Student: A leucine on one helix of the target, a CBS domain protein from Vulgatibacter, sits among side chains from all three CDR loops of a nanobody. What does this site want from its binder?

Target: MRCRDVMWKGPITLAPEETAQDAVRKLKSADVAAIPVTDETGRYLGMVTERGLVRDVMAEGLDPKLTRVTLILDRGVPSCEPDDPVAVALKRMDEARSRWIAVLESDRVVGLIGTRDIRQAAREVDAHELHALTDAALLH

Starting nanobody: QVQLQESGGGLVQAGGSLRLSCAASGNTDGIYNMGWYRQAPGKEREFVAAIDRFGITYYADSVKGRFTISRDNAKNTVYLQMNSLKPEDTAVYYCASFEKRYWGQGTQVTVSS

Modelled complex:
Amino acid sequence: MRCRDVMWKGPITLAPEETAQDAVRKLKSADVAAIPVTDETGRYLGMVTERGLVRDVMAEGLDPKLTRVTLILDRGVPSCEPDDPVAVALKRMDEARSRWIAVLESDRVVGLIGTRDIRQAAREVDAHELHALTDAALLH
Amino acid sequence: QVQLQESGGGLVQAGGSLRLSCAASGNTDGIYNMGWYRQAPGKEREFVAAIDRFGITYYADSVKGRFTISRDNAKNTVYLQMNSLKPEDTAVYYCASFEKRYWGQGTQVTVSS
């Protein structure tokens, strides 16, 4: 099972000049908890997460209409490639203590994976592929 | 490892000015956004100002119009120009990466009336 098989393809992104308020609106409208930020050339800059919005905007008393997403990037969110095994993504997410991993191809965002997406996919392949994957890799 | 060192603190009369500096050394790759925080005796540490990797600045309401944050990326240094100082600005001032992973040791600013 590859990251391309479980990822959200073509995720909504934020531009560097967009605000925390723009991020909140996109999170709400797309019903997601994290959005990648990309520069004008499409290169990945980091993630905006709901946790970061609470901790870095609301808790610090910053105005969400004036705070750019570039201030509040969660650079601790790991990355993988589309052809990486899902087990590699799980290991990197566990090591980073992140519920999210960005799927990058040549530094461009092509997908996004949450911990829940991997658990869902693992249950669907239980009868066939779990013999090839270790239970330890799936529990982490 | 990253080290942050503040300087420029001191004693100043109300209405005066100080300029704080924060020099970063070590492996500074990935440190993009910088901030200044302060803590007065008996109070929680509070946000003062931040500057992002593109030079966009942010200020607490209590310091807007009086304080200016700036940076010199060639020197890995962030500055806080503090004008029209008030006794309420008396605190230990800390520079930090905005994600609060790295902190300086602090510099005392004391504003007398």

Tutor: That is target L71, numbering each chain sequentially rather than by an antibody scheme. The structures and binding outcomes here are all computed predictions, with no assay behind them. Each mutant is built from and compared with the reference, the best design so far, initially the starting nanobody.

Student: Binder D52 hydrogen-bonds to target T70 and touches L71, I56 rests on target R68, and F98 lies against target D56 and L71. How would you classify D52T with I56V and F98H?

Tutor: Strongly affinity-reducing, by prediction. No reliable binding arrangement emerges, and the three substitutions cannot be judged separately.

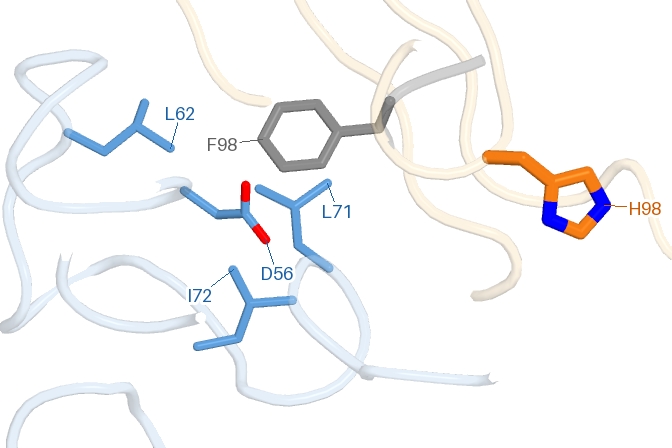
F98H laid onto the reference pose, with the old side chain gray, the new one orange and target D56, L62, L71 and I72 blue. These views use one predicted model apiece and draw its polar contacts as dashes; the discussion ignores those that don't recur across predictions.

Student: Binder F54 touches target T70, as D52 does, and K100 forms a salt bridge with target E60. Should I worry about D52L, F54G and K100V together?

Tutor: Yes, binding is predicted to worsen greatly, with no dependable pose. Losing a hydrogen bond, a ring and a charge pair at once may be too much.

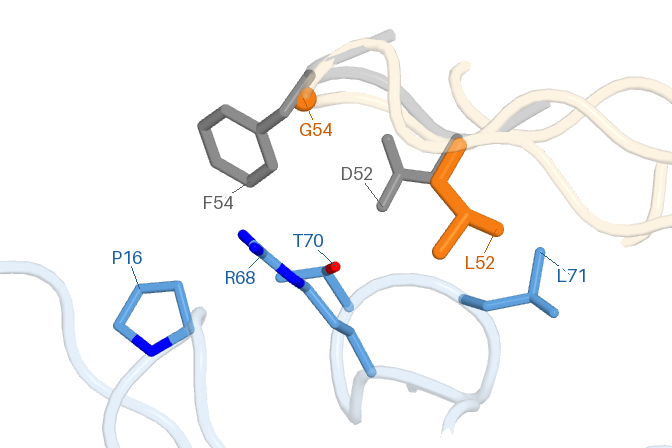
D52L and F54G laid onto the reference pose, with target R68, T70 and L71.

Student: In CDR2, Y58 lies against target T67 and L71 and hydrogen-bonds to the backbone of R68. How does Y58L affect binding?

Tutor: Very negatively, in the prediction, and the nanobody's placement becomes uncertain. Leucine is hydrophobic, but probably cannot replace tyrosine's flat ring and hydroxyl.

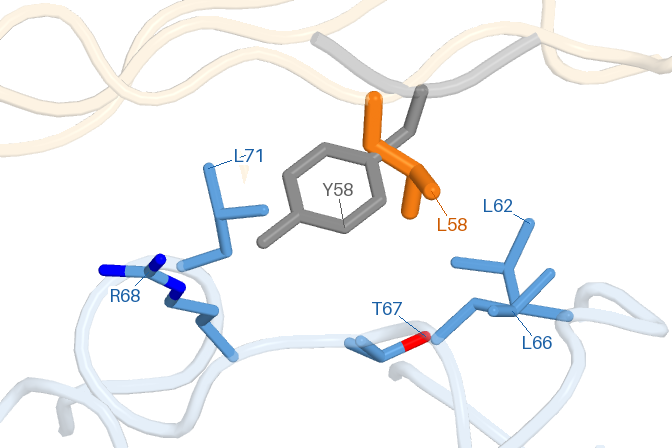
Y58L beside target T67, R68 and L71.

Student: How would you class Y58I, replacing that same tyrosine?

Tutor: As sharply reducing predicted affinity, again without a clear pose. Both aliphatic replacements suggest that hydrophobicity alone is insufficient here, though neither separates the ring's role from the hydroxyl's.

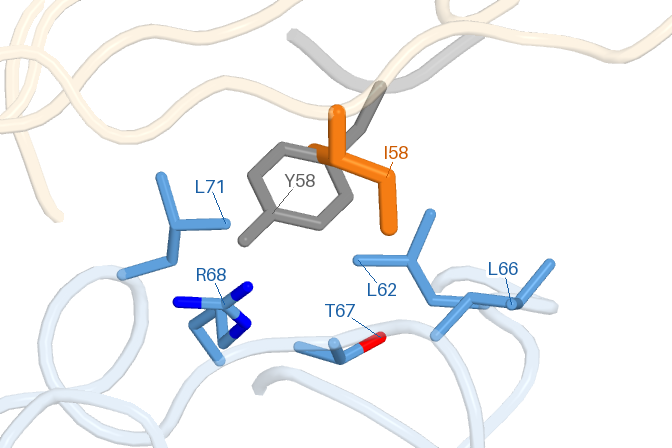
Y58I beside target T67, R68 and L71.

Student: Y32 in CDR1 leans on target R75 and hydrogen-bonds to it. Is Y32F a concern, combined with D52S and F98N at two positions touching target L71?

Tutor: Yes, expected binding is far weaker. With no trustworthy complex to inspect, the loss cannot be traced to any one substitution.

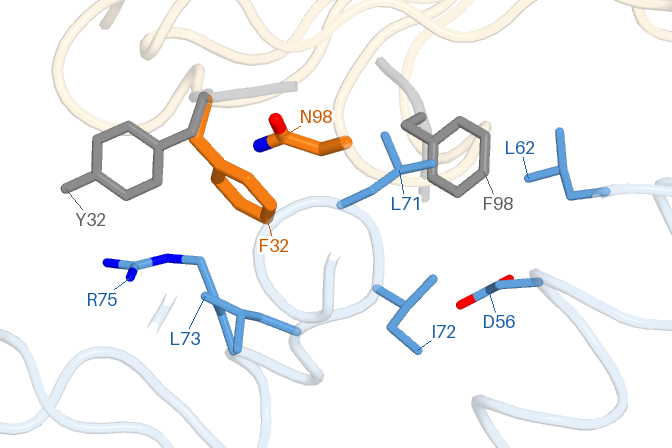
Y32F and F98N laid onto the reference pose, with target D56, L71 and R75.

Student: R53 in CDR2 sits near target R75, another positive charge. What does R53Y do to binding?

Tutor: Little, as modelled, so the reference stays. The tyrosine finds no lasting contact. Removing the like charge could relieve repulsion, but that repulsion seems to cost little.

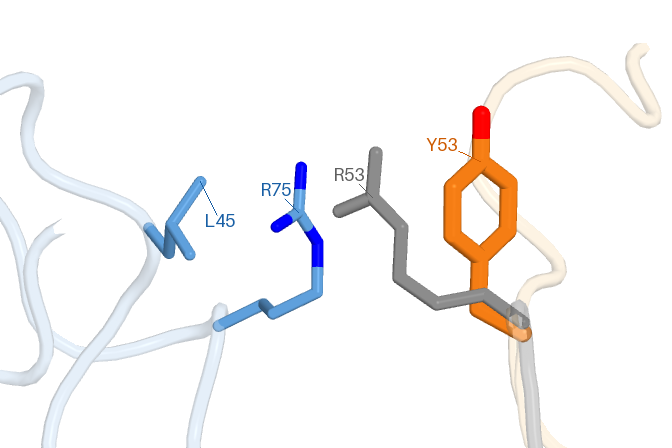
R53Y with target L45 and R75.

Student: A50 in CDR2 only grazes target L71. Where does A50F fall?

Tutor: It is predicted to reduce affinity greatly, leaving no convincing pose. A phenyl ring may need more room than this spot beside target L71 offers.

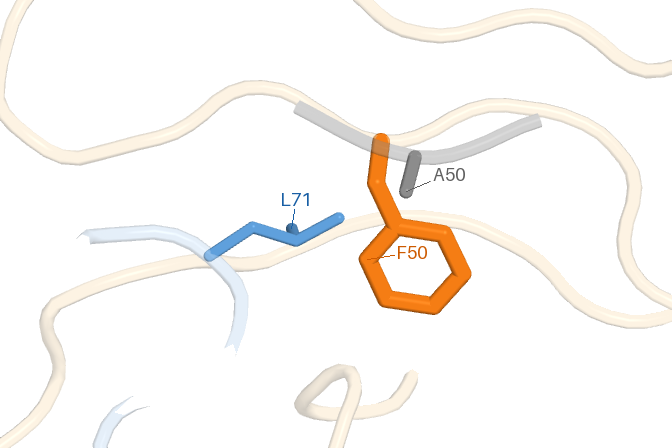
A50F next to target L71.

Student: Should I be uneasy about D52G alone, at the aspartate that meets target T70 and L71?

Tutor: Yes, computed binding falls steeply and the pose is unresolved. This isolates position 52. Glycine has no side chain to hydrogen-bond with target T70, and it may also loosen CDR2.

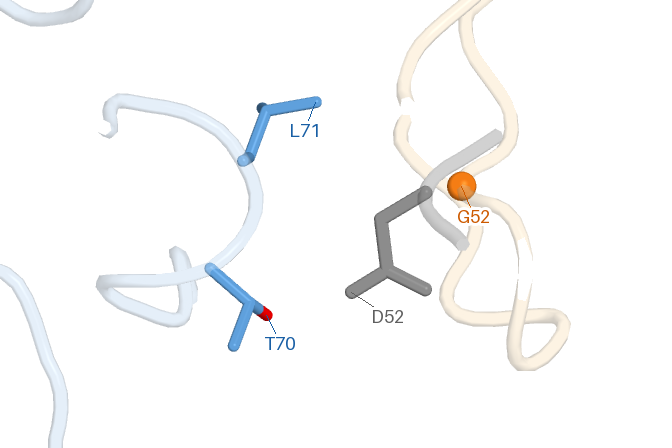
D52G laid onto the reference pose, with target T70 and L71.

Student: How is binding affected by F54H, at the CDR2 ring resting on target T70?

Tutor: Negatively, the prediction says. Histidine holds no steady contact and binder D52 loses its packing against target L71, although binder K100 gains a salt bridge to target D56. The lost packing apparently outweighs that gain.

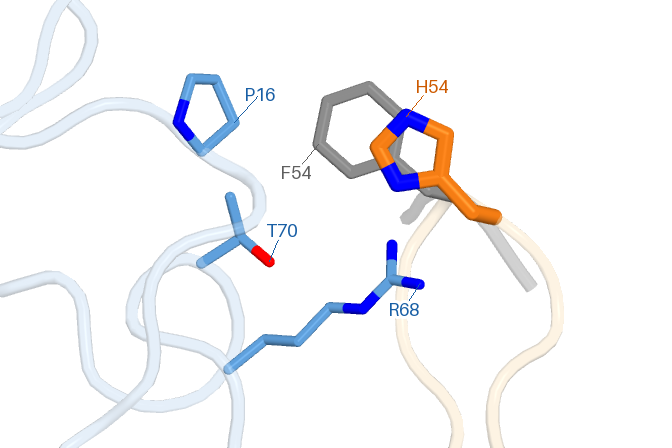
F54H near target P16, R68 and T70.

Student: Binder Y32 contacts target R75, while Y58 and F98 both touch target L71. What is the verdict on Y32S, Y58T and F98I together?

Tutor: Heavily affinity-reducing, as computed, with no settled pose. Removing three aromatic rings probably strips away much of the packing surface.

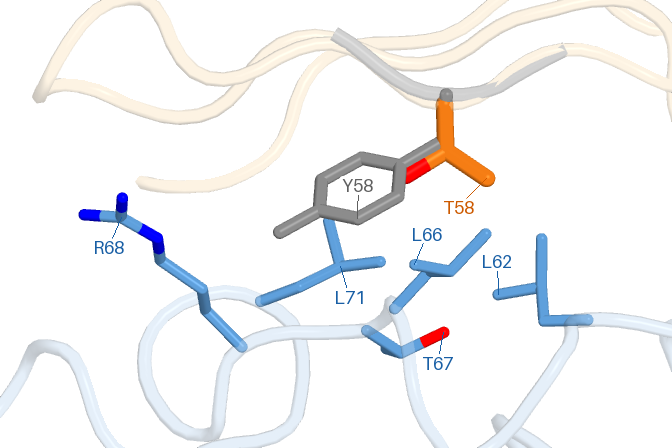
Y58T laid onto the reference pose, with target T67, R68 and L71.

Student: Back at the alanine that brushes target L71, should A50P worry me?

Tutor: Yes, predicted binding is far worse, and no clear arrangement forms. Proline lacks a backbone NH and may distort the strand. Both replacements suggest that this position suits a small residue with an ordinary backbone.

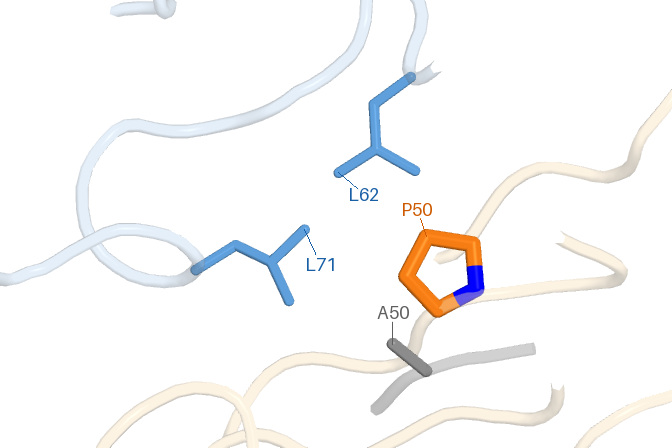
A50P near target L62 and L71.

Student: Binder R53 neighbours target R75, F54 touches target T70, and K100 pairs with target E60. How does binding respond to R53D, F54Y and K100L?

Tutor: Very poorly, by prediction, and the complex is ill defined. Losing the lysine's salt bridge is a plausible cause, but this mutant does not isolate it.

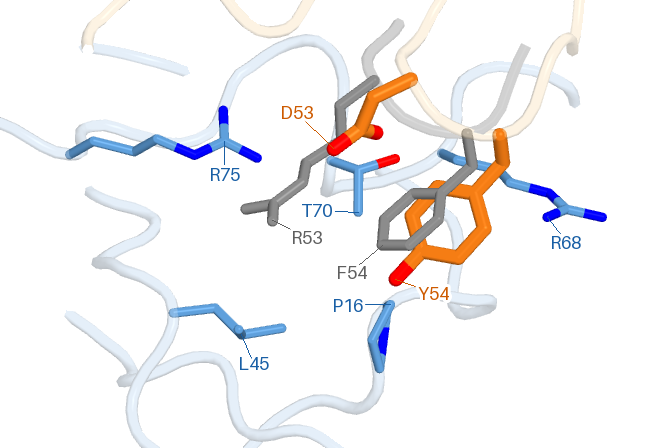
F54Y and R53D with target R68, T70 and R75.

Student: N33 in CDR1 hydrogen-bonds to the backbone of target T70 and L71 and touches the leucine. Classify N33D with F54L and Y58R, which replace rings on target T70 and L71.

Tutor: Strongly affinity-reducing in the model, with no credible pose. Aspartate lacks asparagine's hydrogen-bond donor, which could matter, though losing binder Y58 might suffice.

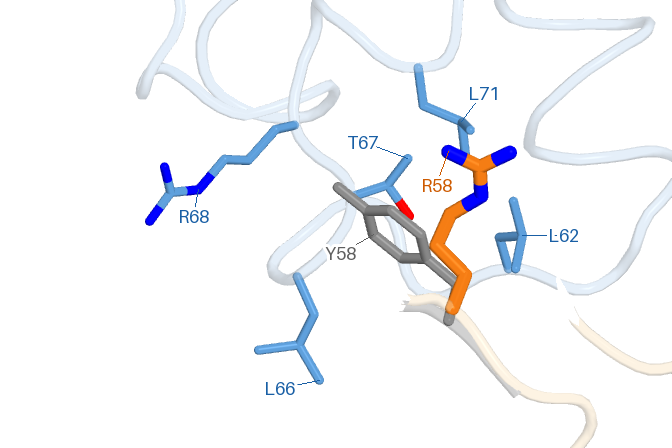
Y58R laid onto the reference pose, with target T67, R68 and L71.

Student: F98 in CDR3 sits against target D56 and L71. Is F98T alone cause for concern?

Tutor: Yes, binding is expected to be much worse. Threonine still touches target L71 and hydrogen-bonds to its backbone. Binder Y32 gains packing against target L45 and L73, and binder F47 gains a backbone hydrogen bond to target E60. But position 98 no longer reaches target D56, and binder D52 loses its packing on L71. The new contacts apparently cannot replace the ring.

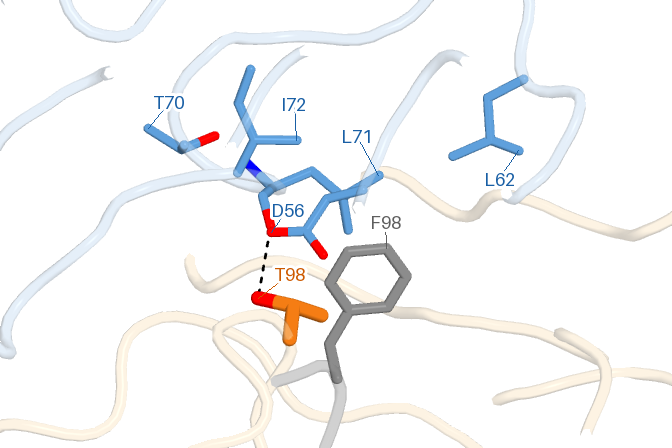
F98T with target D56, T70 and L71.

Student: Binder A50 skims target L71, I56 meets target R68, and F98 spans target D56 and L71. What is the effect of A50L, I56V and F98L?

Tutor: A large predicted loss of binding, with the placement in doubt. Crowding at 50 and losing the ring at 98 would both fit the single mutants.

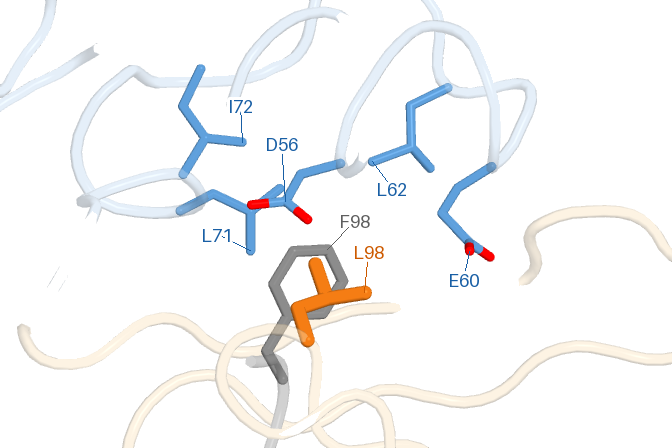
F98L with target D56, E60 and L71.

Student: How would you classify F98Y, at that same ring against target D56 and L71?

Tutor: Affinity-enhancing, by prediction, and it becomes the reference. Tyrosine keeps both packing contacts and adds a hydrogen bond to the backbone of target D56, while binder K100 gains a salt bridge to that aspartate. The likely advantage is a polar anchor added without giving up the ring.

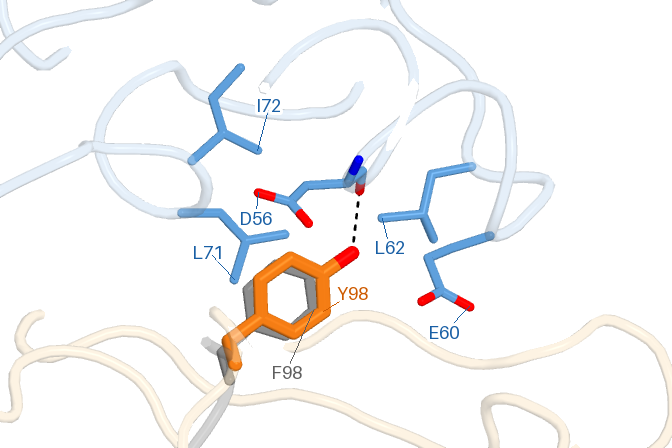
F98Y with target D56, E60 and L71.

Student: Binder G30 and E99 have no stable target contacts, while I56 rests on target R68. With Y98 carried forward, should I worry about G30S, I56A and E99Q?

Tutor: Yes, modelled binding worsens, so the F98Y design remains the reference. Binder Q99 hydrogen-bonds to the backbone of target L73, but A56 hardly reaches target R68, and K100 loses its bridge to target D56. Reduced packing at 56 may be responsible, though nothing isolates it.

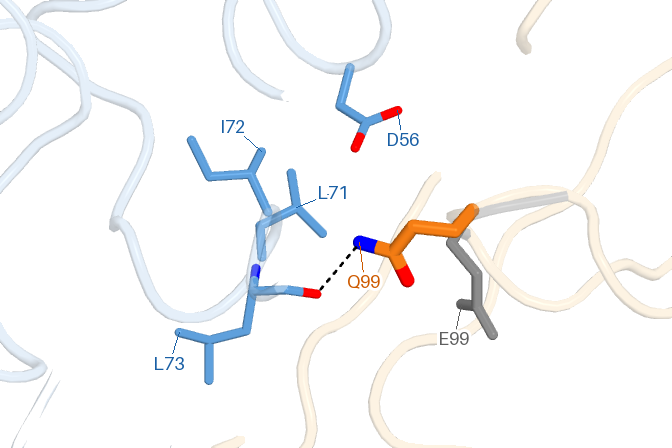
E99Q with target D56, I72 and L73.

Student: Binder D52 contacts target T70 and L71, F54 lies on T70, and E99 has no steady partner. How do D52E, F54D and E99Q affect binding?

Tutor: Positively, according to the prediction, and this mutant becomes the reference. Binder E52 and D54 both form salt bridges with target R68, and E52 also hydrogen-bonds to target T70 and packs against T70 and L71. Binder Q99 hydrogen-bonds to target D56 and the backbone of I72 and L73.

Glutamate's extra length probably lets it reach the arginine, and aspartate at 54 offers a negative charge that histidine does not. Glutamine swaps an acid near target D56 for a hydrogen-bond donor. Still, no single substitution can take the credit.

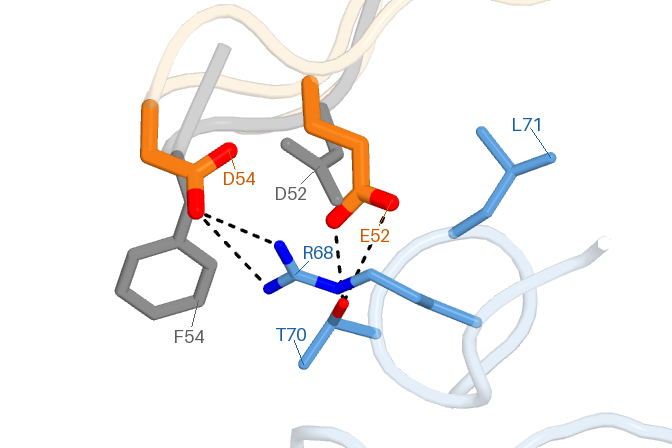
D52E and F54D with target R68, T70 and L71.

Student: Which design is best overall?

Tutor: The one carrying D52E, F54D, F98Y and E99Q. It is predicted to bind better than the start, with moderate confidence in its interface.

Final nanobody: QVQLQESGGGLVQAGGSLRLSCAASGNTDGIYNMGWYRQAPGKEREFVAAIERDGITYYADSVKGRFTISRDNAKNTVYLQMNSLKPEDTAVYYCASYQKRYWGQGTQVTVSS

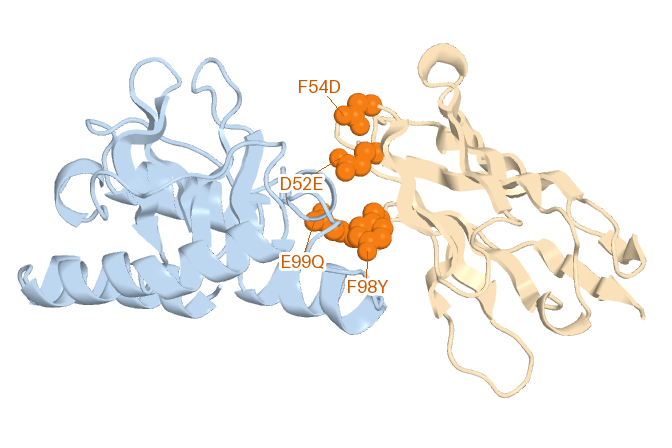
The final complex, with the target pale blue, the binder pale orange and side chains that differ from the start as orange spheres.

Student: So what does this target want from a binder?

Tutor: The predictions favor surrounding target L71 with side chains that both pack and hydrogen-bond: tyrosines at binder positions 58 and 98, and an acid at 52. As a set, they also favor binder E52 and D54 facing target R68, with Q99 beside target D56.

The favored binder keeps Y32 on target R75, N33 on the backbone of target T70 and L71, framework F47 on target E60 and L62, I56 on target R68, and K100 paired with target E60, though none of these is changed alone. Position 53 appears more tolerant.

The predictions argue against bulk or proline at 50, glycine at 52, histidine at 54, and giving up the aromatic ring at 58 or 98.